Q: The target is a bacterial uracil phosphoribosyltransferase: MRTIVADHPLVAHKLAVLRDESTPSPTFRHLVDELVTLLAYEATREVRVEAREIRTPVAVTQGVYIADPPPLIVPILRAGLGMLDGMTRMVPKAEVGFLGMVRNEETLEATTYANRLPDDLTGRQCFLVDPMLATGGTLVAAIDYLLDLGARDVTAVCLLAAPEGLAAVEAAVGHRAEVTVVVAAVDERLDERGYIVPGLGDAGDRLYGVV

The starting design is a 69-residue minibinder: GKERYLGLTVDEKLEKAIEVFTLYVKSGLERYFEQTMAIIEAFNPAEMSKEIKELVEELYEETMYRKNR

Co-folded model of the target and the binder:
């Protein structure tokens, strides 16, 4: 497993504003979109391309286009929805599928919700998006699901990660596939509630106006 | 409007809503905004679990964010 930290002053600045508890939800939502755009740039450095001849108004030249099959973007519901624009803006040819883990409050059992995922992901580059890599349980389950469909090249794009979550993902799935995690920062630790420290709070609450 | 979707199950409505929402995200076309909203309006709260209600509410918020930006 490979971890990439987007080490850039603009990333650091936008993240600082997201961390600030006084940042209101509309500003938070907008900055998440901008930050994800920058993270998508870092995350897609190895996206497959194909050479094509291009006729400009002046001359014929060689260029590249994103290869088929296109990459697949998979927001992890619910908070991953807020990251979708930044990813699709950067990779407009990408297909979009959805994953979510829904806990039944009566049985306490988790079930996977999947929508628009292809039946076979062999040879597909997959980009999971979720704002927070905390304990890693959600991300591990999502990666396992994609691997069971044949995926072997999975990149997770998160705003923040805790070291505990990175370790959990590495241990559970890092040996099964090409797994990359792209983040704006790796924070200090998890607290006893499973929140990332110093973190930015609960990403869903910050995105949708509960804070 | 929503009349097209009233006969669908909760799961069928959710699948269709996500499908049309994805088309809206990729294209920005007004007809997909209108379709997404029509499906959201067709949900019957009495038929929805807490988890589905929360997902539909967040789908609504993401749809409106994109419309208003």
């Amino acid at each position: 497993m490979r971890t990439i930290v987007a080490d850039h002053p603009l990333v650091a600045h936008k993240l600082a504003v997201l961390r600030d508890e006084s940042t209101p939800s509309p500003t938070f939502r907008h900055l998440v979109d901008e930050l994800v755009t920058l993270l998508a740039y870092e995350a897609t450095r190895e996206v497959r391309v194909e050479a094509r001849e291009i006729r400009t108004p002046v001359a014929v030249t060689q260029g590249v286009y994103i290869a088929d099959p296109p990459p697949l973007i998979v927001p992890i519901l619910r908070a991953g929805l807020g990251m979708l624009d930044g990813m699709t803006r950067m990779v407009p040819k990408a297909e979009v599928g959805f994953l979510g883990m829904v806990r039944n409050e009566e049985t306490l059992e988790a079930t996977t919700y999947a929508n628009r995922l292809p039946d076979d992901l062999t040879g597909r580059q997959c980009f999971l998006v979720d704002p927070m890599l905390a304990t890693g349980g959600t991300l591990v389950a999502a990666i396992d699901y994609l691997l069971d469909l044949g995926a072997r090249d999975v990149t997770a794009v998160c705003l923040l990660a805790a070291p505990e979550g990175l370790a959990a993902v590495e241990a559970a799935v890092g040996h099964r596939a090409e797994v990359t995690v792209v983040v704006a920062a790796v924070d200090e630790r998890l607290d006893e509630r499973g929140y990332i420290v110093p973190g930015l709070g609960d990403a869903g609450d910050r995105l949708y106006g509960v804070v | 409007g929503k009349e097209r979707y009233l006969g669908l199950t909760v799961d069928e409505k959710l699948e269709k809503a996500i499908e049309v929402f994805t088309l809206y995200v990729k294209s920005g076309l007004e007809r997909y905004f209108e379709q997404t909203m029509a499906i959201i309006e067709a949900f019957n709260p009495a038929e929805m679990s807490k988890e589905i209600k929360e997902l539909v509410e967040e789908l609504y918020e993401e749809t409106m964010y994109r419309k208003n930006r």

How does it sit on the target?

A: Every structure and binding verdict here is computed, not measured. The binder uses its second and fourth helices. On the second, L14, I18, T22 and V25 cover a largely hydrophobic surface that includes the target's Y113, F98, V96 and L84. On the fourth, L55 meets target L77, while E54, E58 and E62 pair with the target arginines R78 and R29. Near the binder's end, R66 and R69 both reach target D85.

Q: Following Y65->N, how does the binder compare with the starting design?

A: It is predicted to bind worse. Y65, on the fourth helix, lies against target R29, and the shorter asparagine probably cannot replace that broad ring. The variant has no reliable modelled pose, so this is an inference. The start remains the parent, the best design so far, on which each round builds.

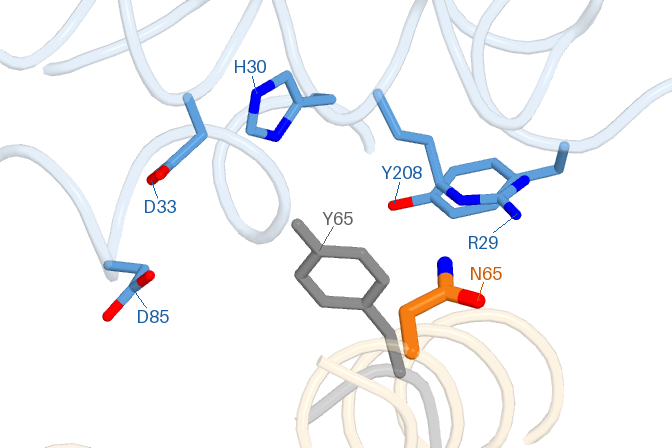
Y65->N near target R29, H30 and D33, with the old side chain gray, the new one orange and target residues blue. Only one of the repeated predictions is pictured each time, with dashes for its possible hydrogen bonds; the text goes by what most predictions agree on, which may be fewer bonds.

Q: Would R66->L make it bind any differently?

A: Yes, far more strongly, by prediction. R66 forms a salt bridge with target D85 but also sits near the positive R29. Leucine keeps touching D85 and presumably relieves the repulsion. The binder's F21 and L59 also settle against target L81. This becomes the parent.

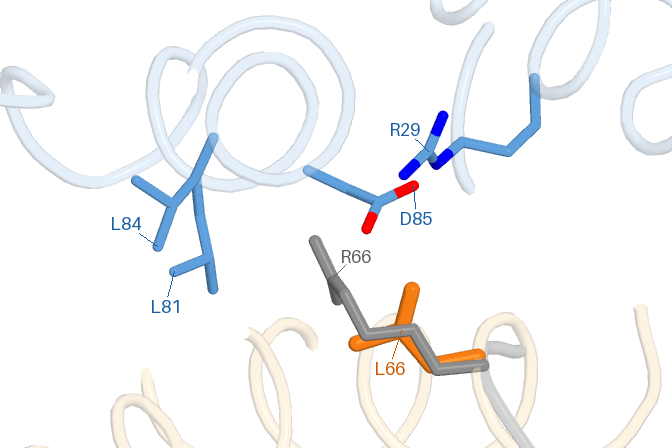
R66->L among target R29, L81, L84 and D85.

Q: Is L55->D positive, negative or null for affinity?

A: Negative, the prediction says. Leucine rests against target L77 and R78; aspartate leaves them and hydrogen-bonds to Y113, which loses its contacts with binder L14 and I18. The polar bond seems a poor trade for that packing, and L55 stays.

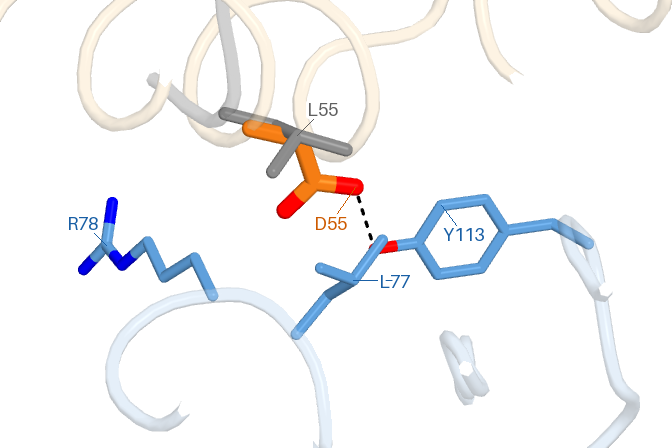
L55->D beside target L77, R78 and Y113.

Q: Should I expect L55->A to leave binding intact, or change it?

A: Expect a change for the worse. Alanine only grazes target R78, L81 and Y113, and no longer reaches L77. Since it adds no charge, the position appears to need nonpolar bulk. The parent stands.

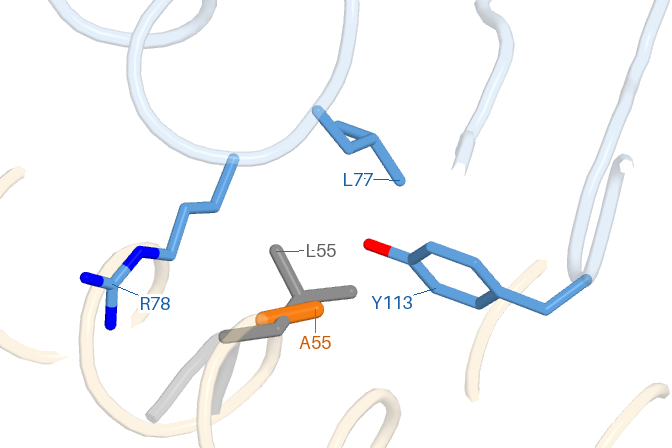
L55->A with target L77, R78 and Y113.

Q: Is L66->Y likely to hurt the interaction?

A: Yes, it is predicted to hurt badly. Tyrosine keeps leucine's contact with target D85 and adds a hydrogen bond to its backbone, but binder T22 and E51 lose touch with target R116 and R103. The larger ring may shift the binder's seating, though the local contacts don't explain so large a drop. Leucine is retained.

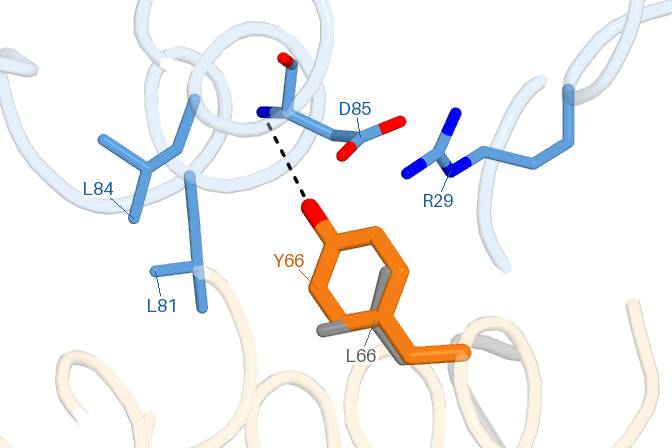
L66->Y among target R29, L81, L84 and D85.

Q: What is the impact of R69->F on binding strength?

A: Computed binding strength falls sharply. The binder's terminal arginine pairs with target D85, despite lying near R89. Phenylalanine gives up that bridge and lies against target H30, while binder I18, F21 and T22 lose contacts. Perhaps the ring draws the binder into a poorer position. The mutation is dropped.

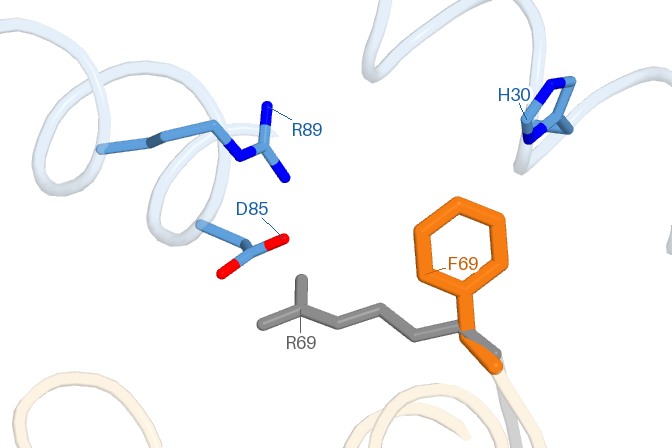
R69->F near target H30, D85 and R89.

Q: With L14->A, I18->V, A46->L and E54->D together, how does the binder compare with the parent?

A: It is predicted to bind far worse, with no dependable placement. In the parent, L14 and I18 cover target Y113, I18 also meets F98, and E54 bridges to target R78. All three get shorter, which plausibly costs reach, while A46 is a loop residue with no consistent contact. No single mutation can be blamed, and none is kept.

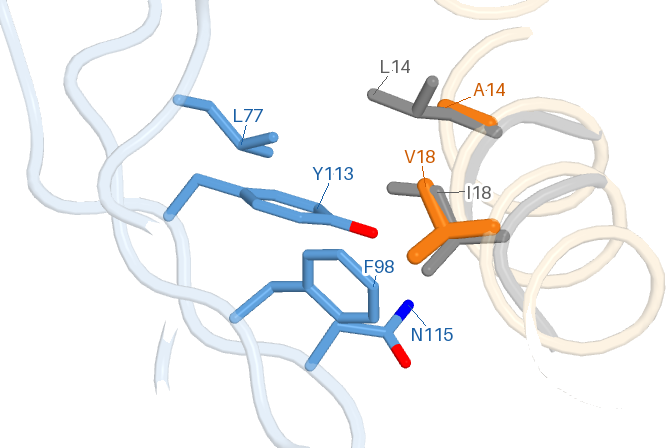
I18->V and L14->A, laid onto the parent's pose, near target L77, F98, Y113 and N115.

Q: Would E62->R leave it binding any differently?

A: Yes, far more weakly in the model. E62 forms a salt bridge with target R29, hydrogen-bonds to Y208 and touches L81. Arginine instead finds target D33 and G82. That new bridge apparently cannot replace a network suited to an acid, so E62 stays.

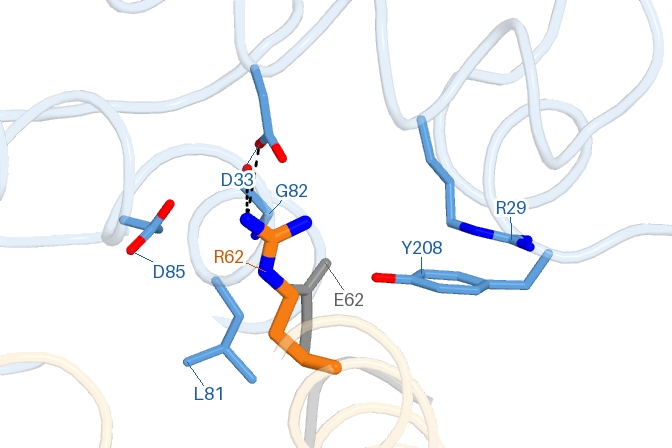
E62->R among target R29, D33, L81, G82 and Y208.

Q: How would you rate L55->K for affinity?

A: Strongly negative, by prediction, and no trustworthy pose emerges. Lysine brings a charge to where leucine nestles against target L77 and the positive R78. Burial of that charge and repulsion are both plausible costs. The parent is unchanged.

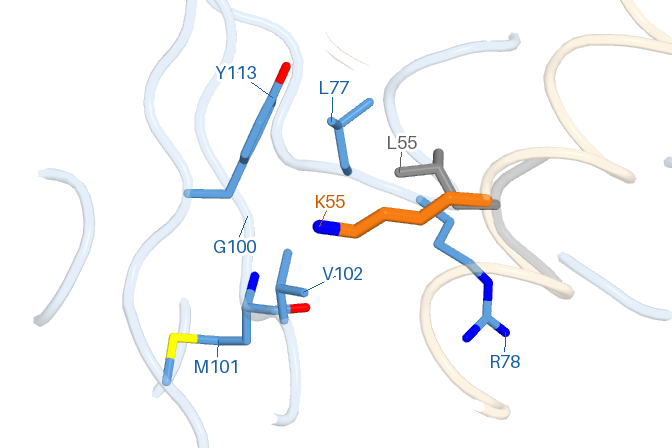
L55->K, laid onto the parent's pose, near target L77, R78, V102 and Y113.

Q: Should I expect E15->D to preserve binding, or change it?

A: Expect a change for the better. E15, on the second helix, only brushes target Y113 and N115. Aspartate hydrogen-bonds to Y113, and a backbone hydrogen bond links it to N115. With the same charge on a shorter arm, it seems to fit this spot better. This is the new parent.

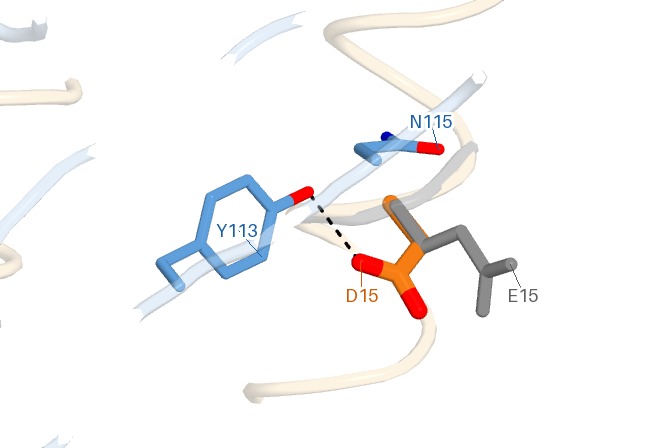
E15->D beside target Y113 and N115.

Q: Is I18->Q likely to harm the interaction?

A: Yes, the prediction is weaker binding. Isoleucine lies against target F98, Y113 and N115. Glutamine keeps F98 and hydrogen-bonds to the other two, but binder D15 rearranges and loses its bond to Y113. The amide may compete with D15 while suiting the aromatic surface less well. I18 stays.

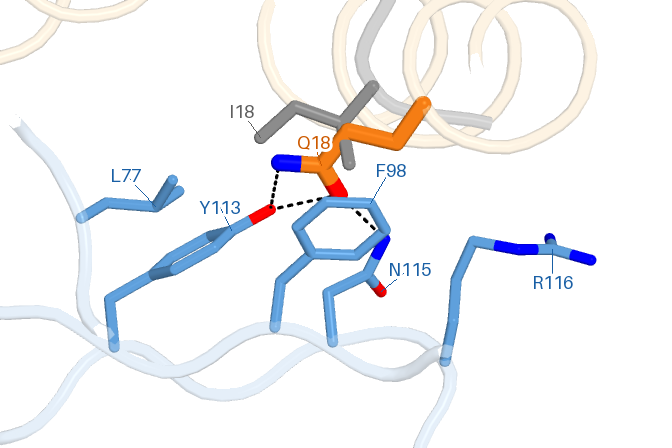
I18->Q among target F98, Y113, N115 and R116.

Q: What does Y65->H do to binding strength?

A: Modelled binding strength decreases. Both rings contact target R29 and H30, and histidine adds a hydrogen bond to D33. However, binder E62 loses its salt bridge to R29, and binder S49 parts from target E105. Those losses may outweigh the gain, and tyrosine is kept.

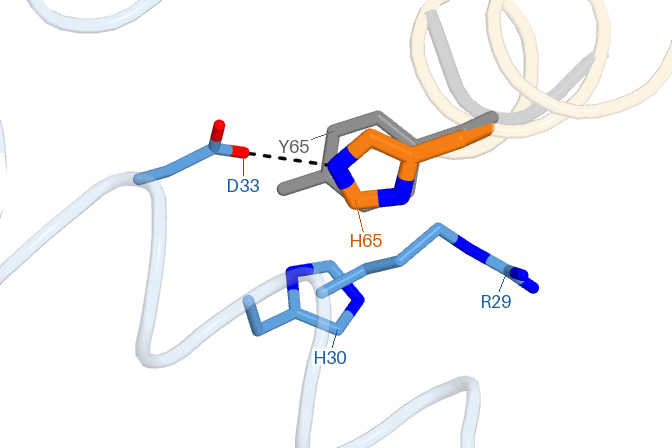
Y65->H beside target R29, H30 and D33.

Q: After I18->L, F21->Y, L55->V and E61->R, how does it compare with the parent?

A: It is predicted to bind better. Y21 sits against target L81 and L84, which phenylalanine only skims. V55 holds target L77 and R78 and adds Y113, L18 keeps only F98, and R61 touches Y208 as the glutamate does. Binder D15 gives up its hydrogen bonds, but it and E19 now form salt bridges with target R116. This round cannot divide the credit, and all four mutations pass into the new parent.

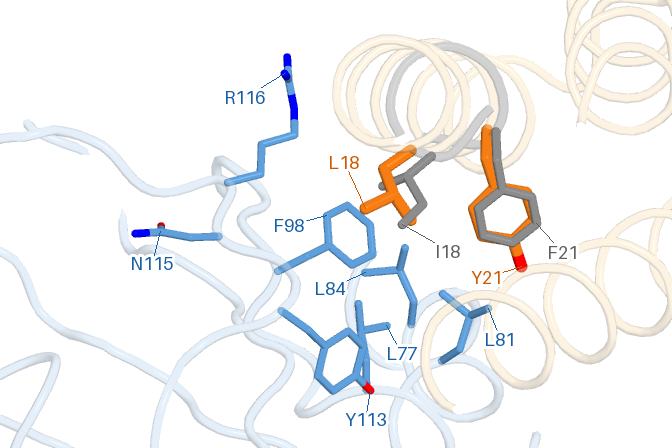
I18->L and F21->Y near target L81, L84, F98 and R116.

Q: Would R69->M make any difference to binding?

A: No, essentially none is predicted. Arginine now bridges to target D33 and D85 but remains near R89, whereas methionine makes only glancing contact with D85 and R89. Lost attraction and relieved repulsion may cancel. This suggests that phenylalanine's penalty, in an earlier parent, involves more than losing the charge. R69 stays.

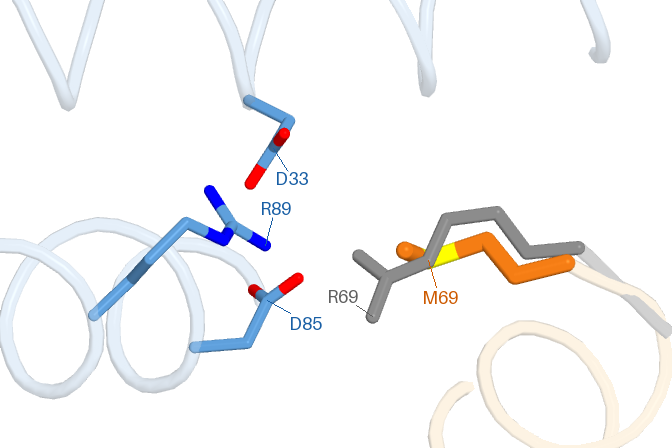
R69->M near target D33, D85 and R89.

Q: Is R61->A positive, negative or null for affinity?

A: Most likely null, going by the prediction. Alanine still touches target Y208, so arginine's length and charge seem dispensable at this spot on the fourth helix. With no gain, the parent stands.

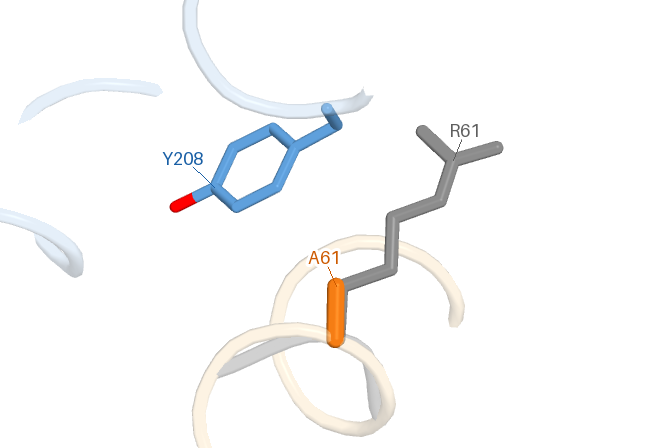
R61->A beside target Y208.

Q: Should I expect L18->V, Y21->I, V55->A and R69->M together to leave binding intact?

A: Expect a large change for the worse, with no credible pose. The first three shrink side chains that cover target F98, L81, L84 and L77. R69->M is neutral alone, so suspicion falls on the thinned hydrophobic face, though not on any one position. None carries forward.

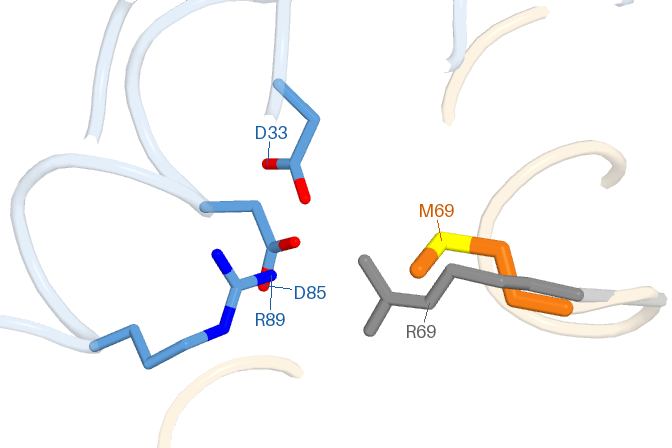
R69->M, laid onto the parent's pose, near target D33, D85 and R89.

Q: What is the impact of L29->A, R31->E, V55->L and E58->D on binding strength?

A: Predicted binding strength is about the same. Binder positions 29 and 31 make no lasting target contact before or after. Leucine meets target L77, R78 and Y113 just as valine does. D58 loses glutamate's contact with target L81, but keeps Y208 and forms a salt bridge with R78. The set is tolerated, and the parent remains.

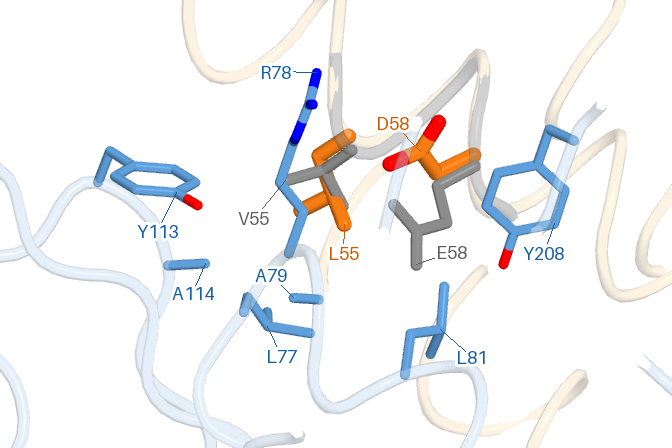
V55->L and E58->D among target L77, R78, L81, Y113 and Y208.

Q: Which design ranks best overall?

A: The one carrying E15->D, I18->L, F21->Y, L55->V, E61->R and R66->L. It is predicted to bind far better than the start, with a confidently modelled interface.

Its sequence is: GKERYLGLTVDEKLDKALEVYTLYVKSGLERYFEQTMAIIEAFNPAEMSKEIKEVVEELYRETMYLKNR

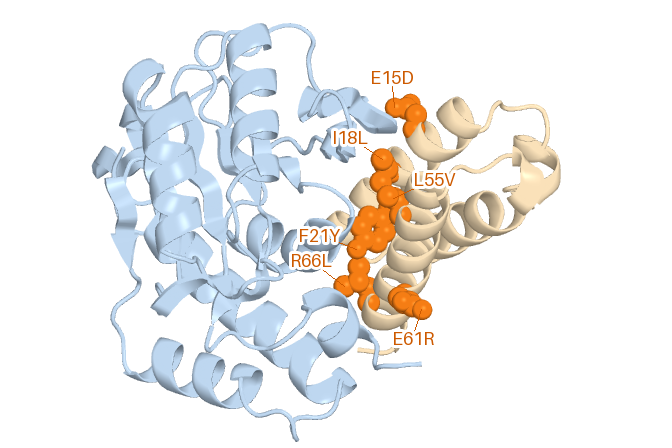
The whole final complex, with the target pale blue, the binder pale orange and side chains that differ from the start as orange spheres.

Q: What does this target want from a binder?

A: The predictions favor a hydrophobic center edged with acids. In the center, they favor leucine or isoleucine at binder position 18 against target F98, an aromatic ring at 21 over L81 and L84, and leucine or valine at 55 against L77. At the edges, they favor glutamate at 62 for target R29 and Y208, and aspartate at 15 near Y113 and R116. The best design also keeps acids at 54 and 58 beside target R78. Toward the binder's end, tyrosine is preferred at 65 and leucine at 66, while 61 tolerates alanine and 69 methionine.

They disfavor charge or too little bulk at 55, glutamine at 18, arginine at 62 or 66 near target R29, aromatic rings at 66 or 69, and trimming several interface side chains at once. A new hydrogen bond or salt bridge often fails to improve predicted binding when existing contacts are lost along with it.